Reading mutations in a minibinder against Immunity protein 30 domain-containing protein

The target, from Tumebacillus, may be one domain of the full protein: MGITTEELYLRDFEVAIESMMNLGEESLISDLCLGFDDSAEHDEIMFGLVHAIECLDRVFGQEVALRKLAVSLPTLFPHAKGWAVILNKRILNHAPSLIIYAEVVKNLDPDKKELITSLIREIRDEPSRKFETKGATFIAYM

The starting binder has 63 residues: MDPALRKALLRFLRQLAEQAPYSDDPDDDDGPEGARRRIEELSDEQLETLLEIFLRIDRRARR

A model of the two together, with the target as the first chain:
């Protein structure tokens, strides 16, 4: 009896994990970003993608991973803008990441810099004011 | 979903959540316990959806 469909999925998944977490393919962060969708019914699925991207700091180093993320962020607009907001909020909530990310974004080409800076301004200005100080800190580096 | 596959996928998701950078901010919805709760709440249908997303990403990355 040959390999079942379920055995093929397990094998494929194990290969995918090894590739993502041990080899660090150049396009991996951009490919993960393409998986986001604001119309997904359950946030839990999208948080799997968020955590995968964040764990790639260990594979690429924090600065390189954040640069790859920043370069990929335009692909989330407009259909996954909500997840772009969540990714940026998590960066703002981690002070070492905020500092490195601000330096990365400061040095991006003008169109990407403006897109991300504009997004951070929206986060800073949210009615809750939860990100008012952290957003202002980021903007001061621009 | 195949039990071995389900176990492997959940183990991977838990490892990602454990290694994620969390802040001390009590308003961070995705702290370690929140992340674990979200993983525990995933249905088999949701796990299958997430599996297909990861497999699609891997196929795309290898083209």

The site is mostly helical. Binder helices 1 and 3 cover a hydrophobic patch that includes target Y9, F13, I17, M20, M21 and L32. The long loop after helix 1 passes target E54, R90, N93 and H94, while helix 2 and the residues just after it meet target E44, I45 and F47. Every structure and binding outcome here is computed, not measured. Each mutant is built on the best design so far and compared with it.

What happens with E to R at position 52, in binder helix 3? Result: the modelled interaction is essentially unchanged. The glutamate only grazes target Y9, and the arginine finds no lasting partner, so charge here seems to matter little. E52 stays.

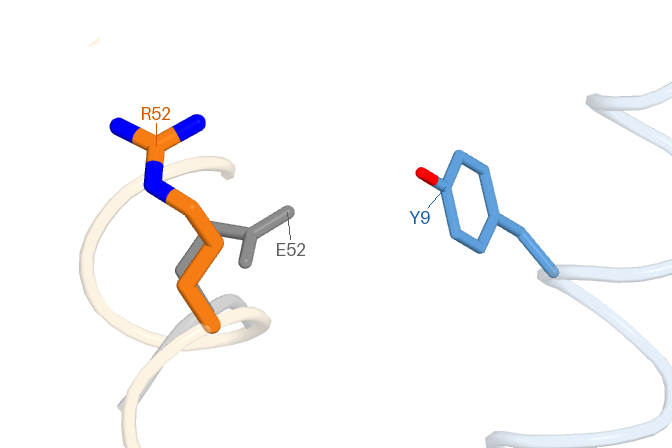
E to R at position 52 near target Y9, with the old side chain gray, the new one orange and target residues blue, as in every close-up. In every panel, a dashed line is a polar contact in that particular model; a bond that most other predictions lack is treated as absent in the text.

How about L to Y at position 55, in the same helix? Result: the calculation disfavors it. The leucine rests against target D12 and F13, whereas the tyrosine mutant cannot be placed reliably. A larger, polar-tipped ring may fit poorly where a compact hydrocarbon sat.

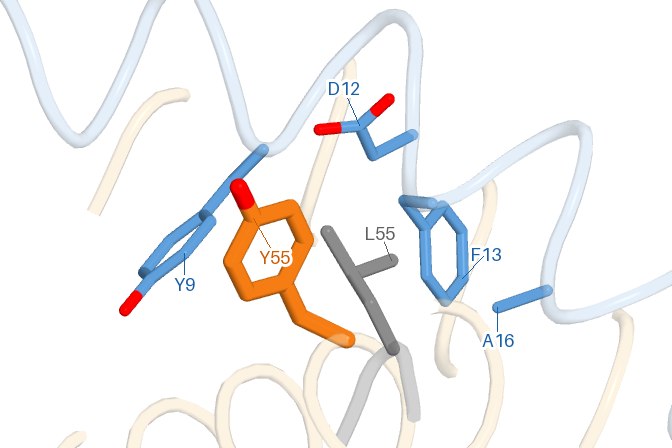
L to Y at position 55, with target Y9, D12, F13 and A16.

What does I to N at position 57 do? Result: it is predicted to impair binding severely. This helix 3 isoleucine lies against target D31 and L32. The mutant's placement is uncertain, but a small polar amide is plausibly a poor substitute for hydrophobic contact with L32.

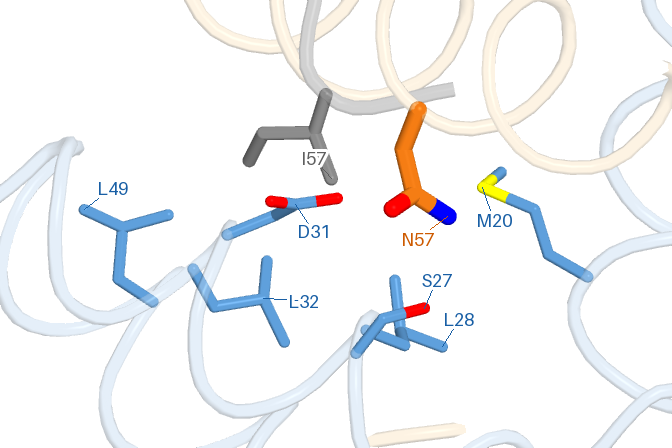
I to N at position 57, with target residues including M20, L28, D31 and L32.

And L to F at position 9, in helix 1? Result: the score is about level. Either side chain touches target F13. Elsewhere, binder F54 gains target L49 and A52 and binder D30 gains a backbone hydrogen bond to target R90, while binder F12 loses target M20. The ring appears tolerated, but L9 is retained.

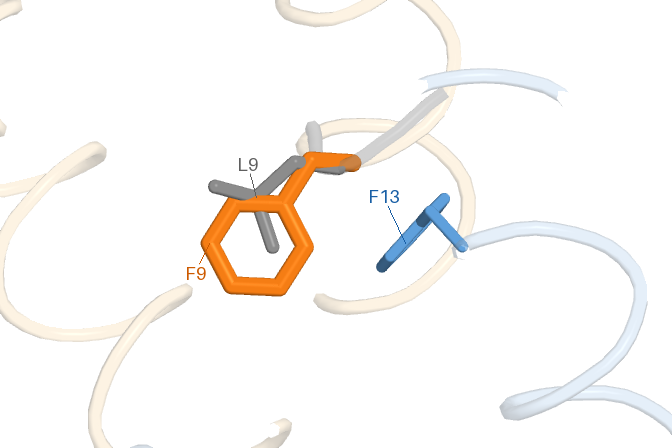
L to F at position 9, beside target F13.

What follows from D to G at position 24, in the long loop? Result: the modelled interaction gets much stronger. The aspartate has no stable partner, while the glycine backbone hydrogen-bonds to target N93. Binder S23 gives up its packing against N93, but binder Y22 now touches target E54 and hydrogen-bonds to target D57 and Q62. Glycine allows backbone angles that other residues resist, which may let the loop settle into the site. G24 is carried forward.

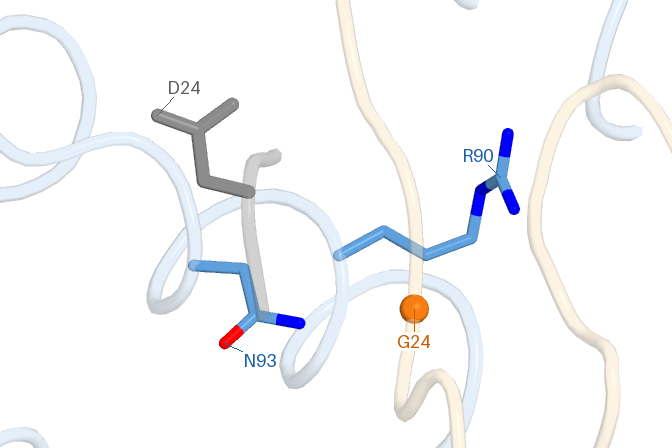
D to G at position 24 with target R90 and N93, the old binder laid onto the new pose.

Where does A to E at position 17, in helix 1, lead? Result: this mutant is far inferior by the score. Both residues touch target H51, but the binder shifts. Its N-terminal end gains contacts with target T5 and Y9, while binder L5 loses target L10 and binder F12 loses target M21. A longer, charged side chain probably cannot be accommodated without moving the helix.

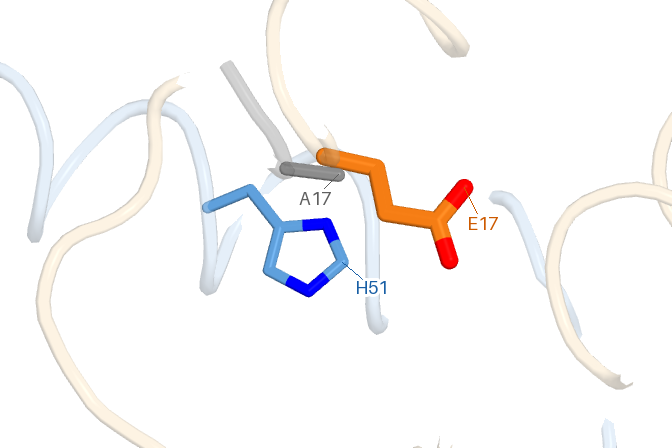
A to E at position 17, beside target H51.

What about its neighbor, with L to Y at position 16? Result: the calculation strongly disfavors it. The leucine nestles among target M21, H51, A52 and C55, and with tyrosine no dependable arrangement emerges. The pocket may be too tight or too nonpolar for a phenol ring.

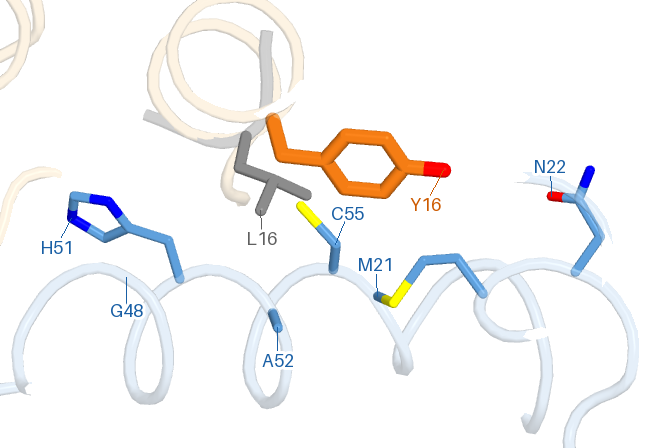
L to Y at position 16, with target residues including M21, H51, A52 and C55.

How does D to N at position 25, in the long loop, fare? Result: predicted binding is badly impaired. The aspartate forms a salt bridge with target K130, whereas asparagine merely brushes target F47, R90 and N93. Other contacts go too, including binder D27 with K130 and the backbone hydrogen bond from binder S23 to N93. Since the two side chains are nearly the same shape, the negative charge is probably what counts.

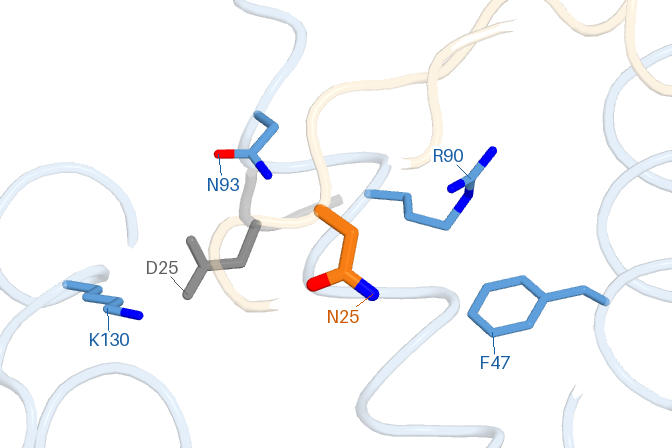
D to N at position 25, with target F47, R90, N93 and K130.

What comes of L to F at position 51, in helix 3? Result: the modelled interaction gets weaker. The ring still touches target F13, as leucine does, but binder F12 loses F13 and binder L55 loses target D12. Binder E41 also comes near the like-charged target E44. The extra bulk may displace neighbors from the patch they share.

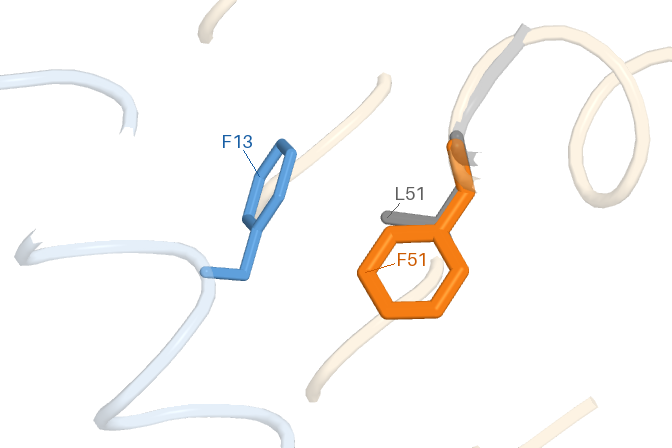
L to F at position 51, beside target F13.

What does L to K at position 55 bring? Result: it is far inferior by the score. In the best design so far, this leucine meets target Y9, D12 and F13. Lysine could in principle pair with D12, yet the mutant has no trustworthy bound structure. Taken with the tyrosine mutant, this suggests a preference for a moderately sized nonpolar side chain.

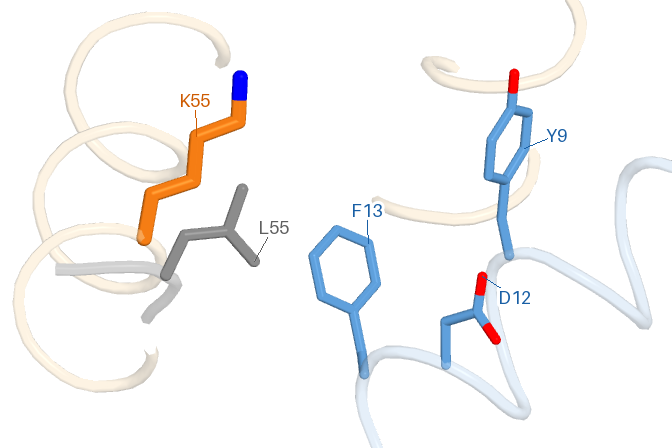
L to K at position 55, with target Y9, D12 and F13.

What is the effect of R to P at position 38, in helix 2? Result: it is predicted to impair binding. Arginine lies along target E44 and F47, and proline keeps no regular contact. Binder F12, L16 and D30 also lose target M21, H51 and F47, respectively. Proline lacks the reach and can distort a helix, and either could contribute.

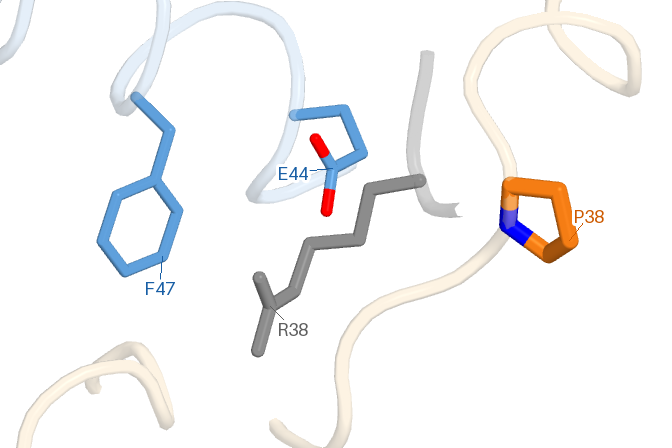
R to P at position 38, with target E44 and F47.

And Y to R at position 22, in the long loop? Result: the calculation strongly favors it. Arginine keeps the tyrosine's contacts with target E54, R90, I91 and H94 and its backbone hydrogen bond to R90. In place of hydrogen bonds to target D57 and Q62, it makes salt bridges with E54 and D57, a backbone hydrogen bond to E54 and a hydrogen bond to target S97. Binder D25 also reaches target F131. A positive tip on a long stem seems well suited to this acidic pair. R22 joins the best design so far.

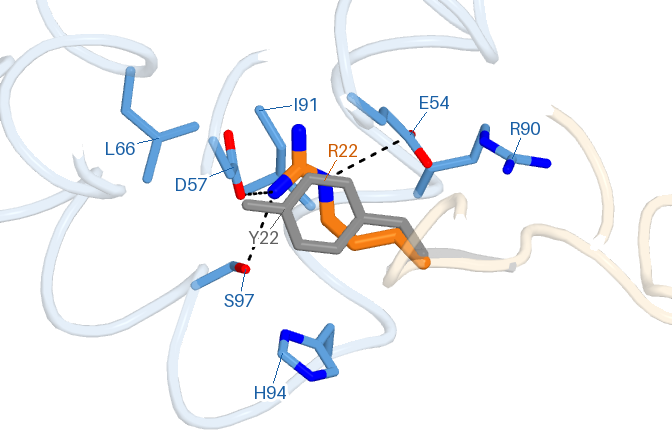
Y to R at position 22, with target residues including E54, D57, R90, I91, H94 and S97.

What happens with G to F at position 24? Result: the modelled interaction gets much weaker. The backbone hydrogen bond to target N93 disappears, and the ring only skims R90 and N93. Binder D25 loses target F131, and binder D30 loses its packing against target F47 and R90. With both aspartate and phenylalanine scoring below glycine, the loop probably benefits from having no side chain here.

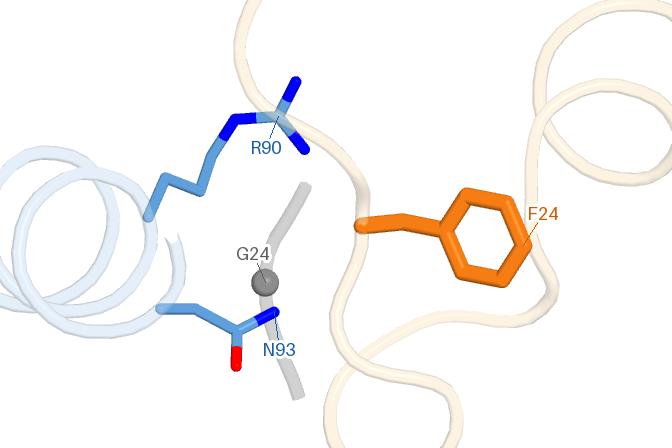
G to F at position 24, with target R90 and N93.

How about P to V at position 21, in the same loop? Result: it is heavily disfavored by the calculation. Proline sits against target E54, while valine hardly reaches target H94. Binder A20 loses target H51, binder D27 loses target K130, and binder R22 loses its backbone hydrogen bond to E54. The rigid proline ring may hold its neighbors in register.

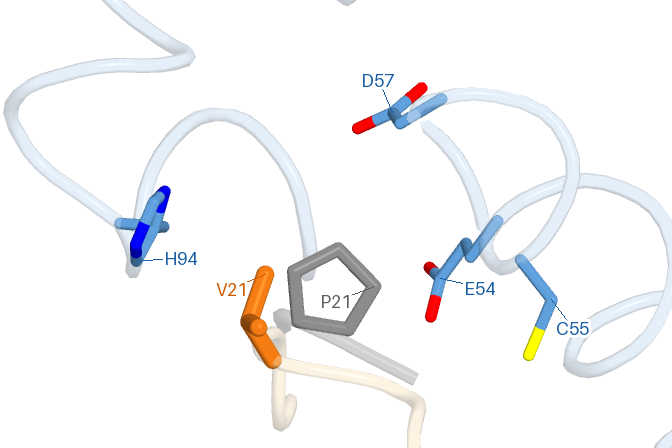
P to V at position 21, with target E54, C55, D57 and H94.

Where does A to M at position 35, in helix 2, take us? Result: predicted binding falls sharply. Alanine makes only glancing contact with target H51, and the methionine mutant cannot be positioned with confidence. So light a contact does not explain the result, though there may simply be no room for a long side chain.

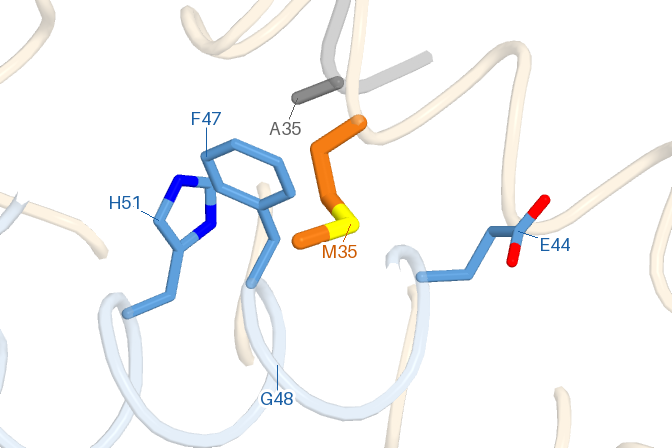
A to M at position 35, with target E44, F47, G48 and H51.

What does S to L at position 23, in the long loop, do? Result: the mutant is inferior by the score. The backbone hydrogen bond to target N93 survives, but the loop's contacts rearrange. Binder D29 replaces D30 against target F47 and R90, D28 gains a salt bridge to target K89, and D27 loses target K130. Leucine adds no contact of its own and may push the loop into a poorer shape.

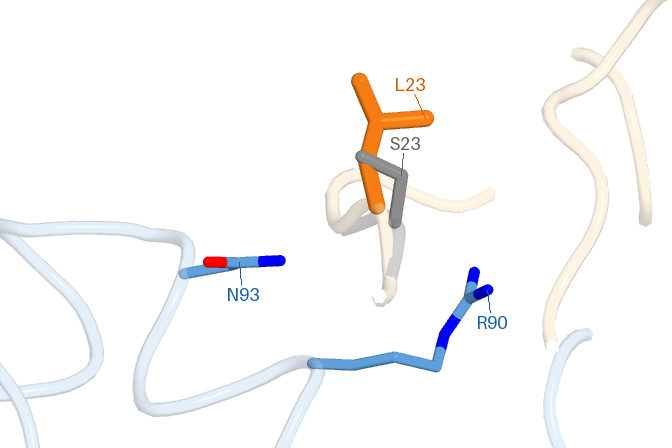
S to L at position 23, with target R90 and N93.

What follows from R to A at position 22? Result: it is predicted to impair binding greatly. Alanine cannot make the salt bridges to target E54 and D57 or reach across I91 and H94, and the binder's placement becomes doubtful. Across the residues tried, a long side chain appears important here, and a positive one best.

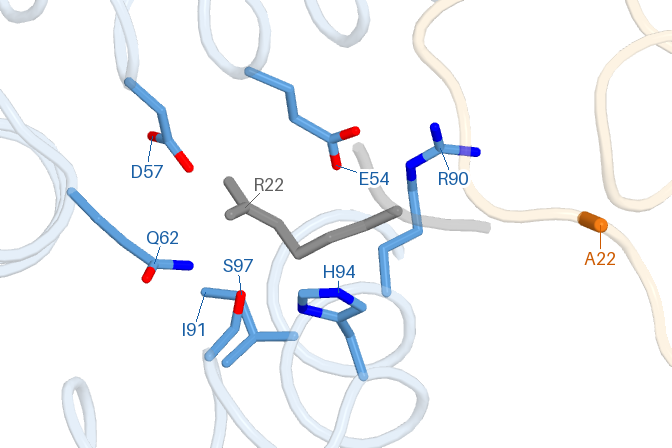
R to A at position 22 with target residues including E54, D57, R90, I91 and H94, the mutant laid onto the earlier design's pose.

What about L to M at position 42, in the loop between helices 2 and 3? Result: it is predicted to improve binding. Leucine touches target E44, while methionine reaches both E44 and I45, probably because it is longer and more flexible. Elsewhere, binder R38 gains target D43, and binder D25 gains a salt bridge to target K89 while nearing the like-charged E126. Binder D27 loses its packing against target K130. M42 is kept.

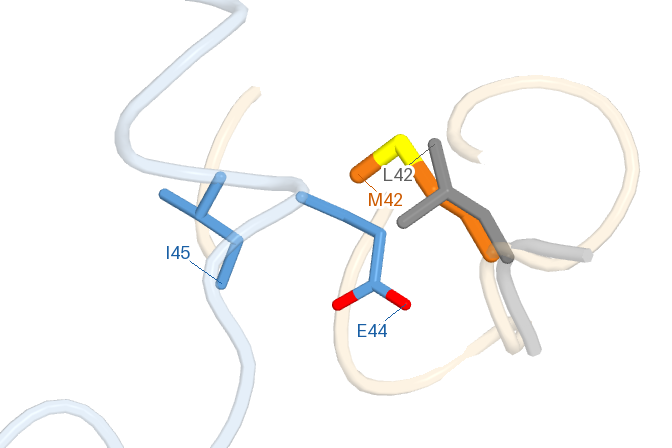
L to M at position 42, with target E44 and I45.

And D to N at position 2, near the binder's N-terminus? Result: the calculation shows no real preference. Both residues touch target E6. Asparagine removes a pairing of like charges, but that may cost little at the edge of the site. D2 stays.

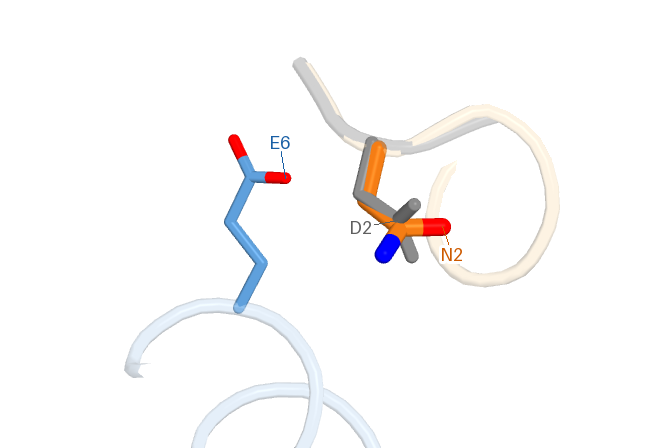
D to N at position 2, beside target E6.

The best design overall carries Y to R at position 22, D to G at position 24 and L to M at position 42. It is far superior to the start by the score, and its interface is predicted with confidence: MDPALRKALLRFLRQLAEQAPRSGDPDDDDGPEGARRRIEEMSDEQLETLLEIFLRIDRRARR

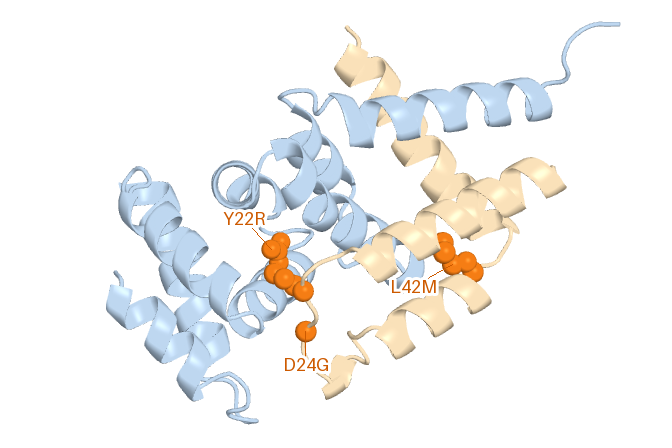
The whole final complex, with the target pale blue, the binder pale orange and the side chains that differ from the start as orange spheres.

What, then, does this target want from a binder? On the hydrophobic face, the predictions favor leucine at binder positions 16, 51 and 55 and isoleucine at 57, alongside F12 and F54, whose roles rest on modelled contacts alone. Alanine suits positions 17 and 35 near target H51. Along target E44, arginine at 38 reaches F47 and methionine at 42 reaches I45.

In the long loop, they favor arginine at 22 against target E54 and D57, and aspartate at 25 toward target K89 and K130. Proline at 21, serine at 23 and glycine at 24 appear to shape the backbone that runs past target R90 and N93.

The predictions argue against aromatic rings at binder positions 16, 24, 51 and 55, longer side chains at 17, 23 and 35, polar replacements at 55 and 57, and proline at 38. They also discourage giving up the proline at 21, the reach at 22 or the charge at 25. Positions 2, 9 and 52 tolerate the mutations tried, with no predicted gain.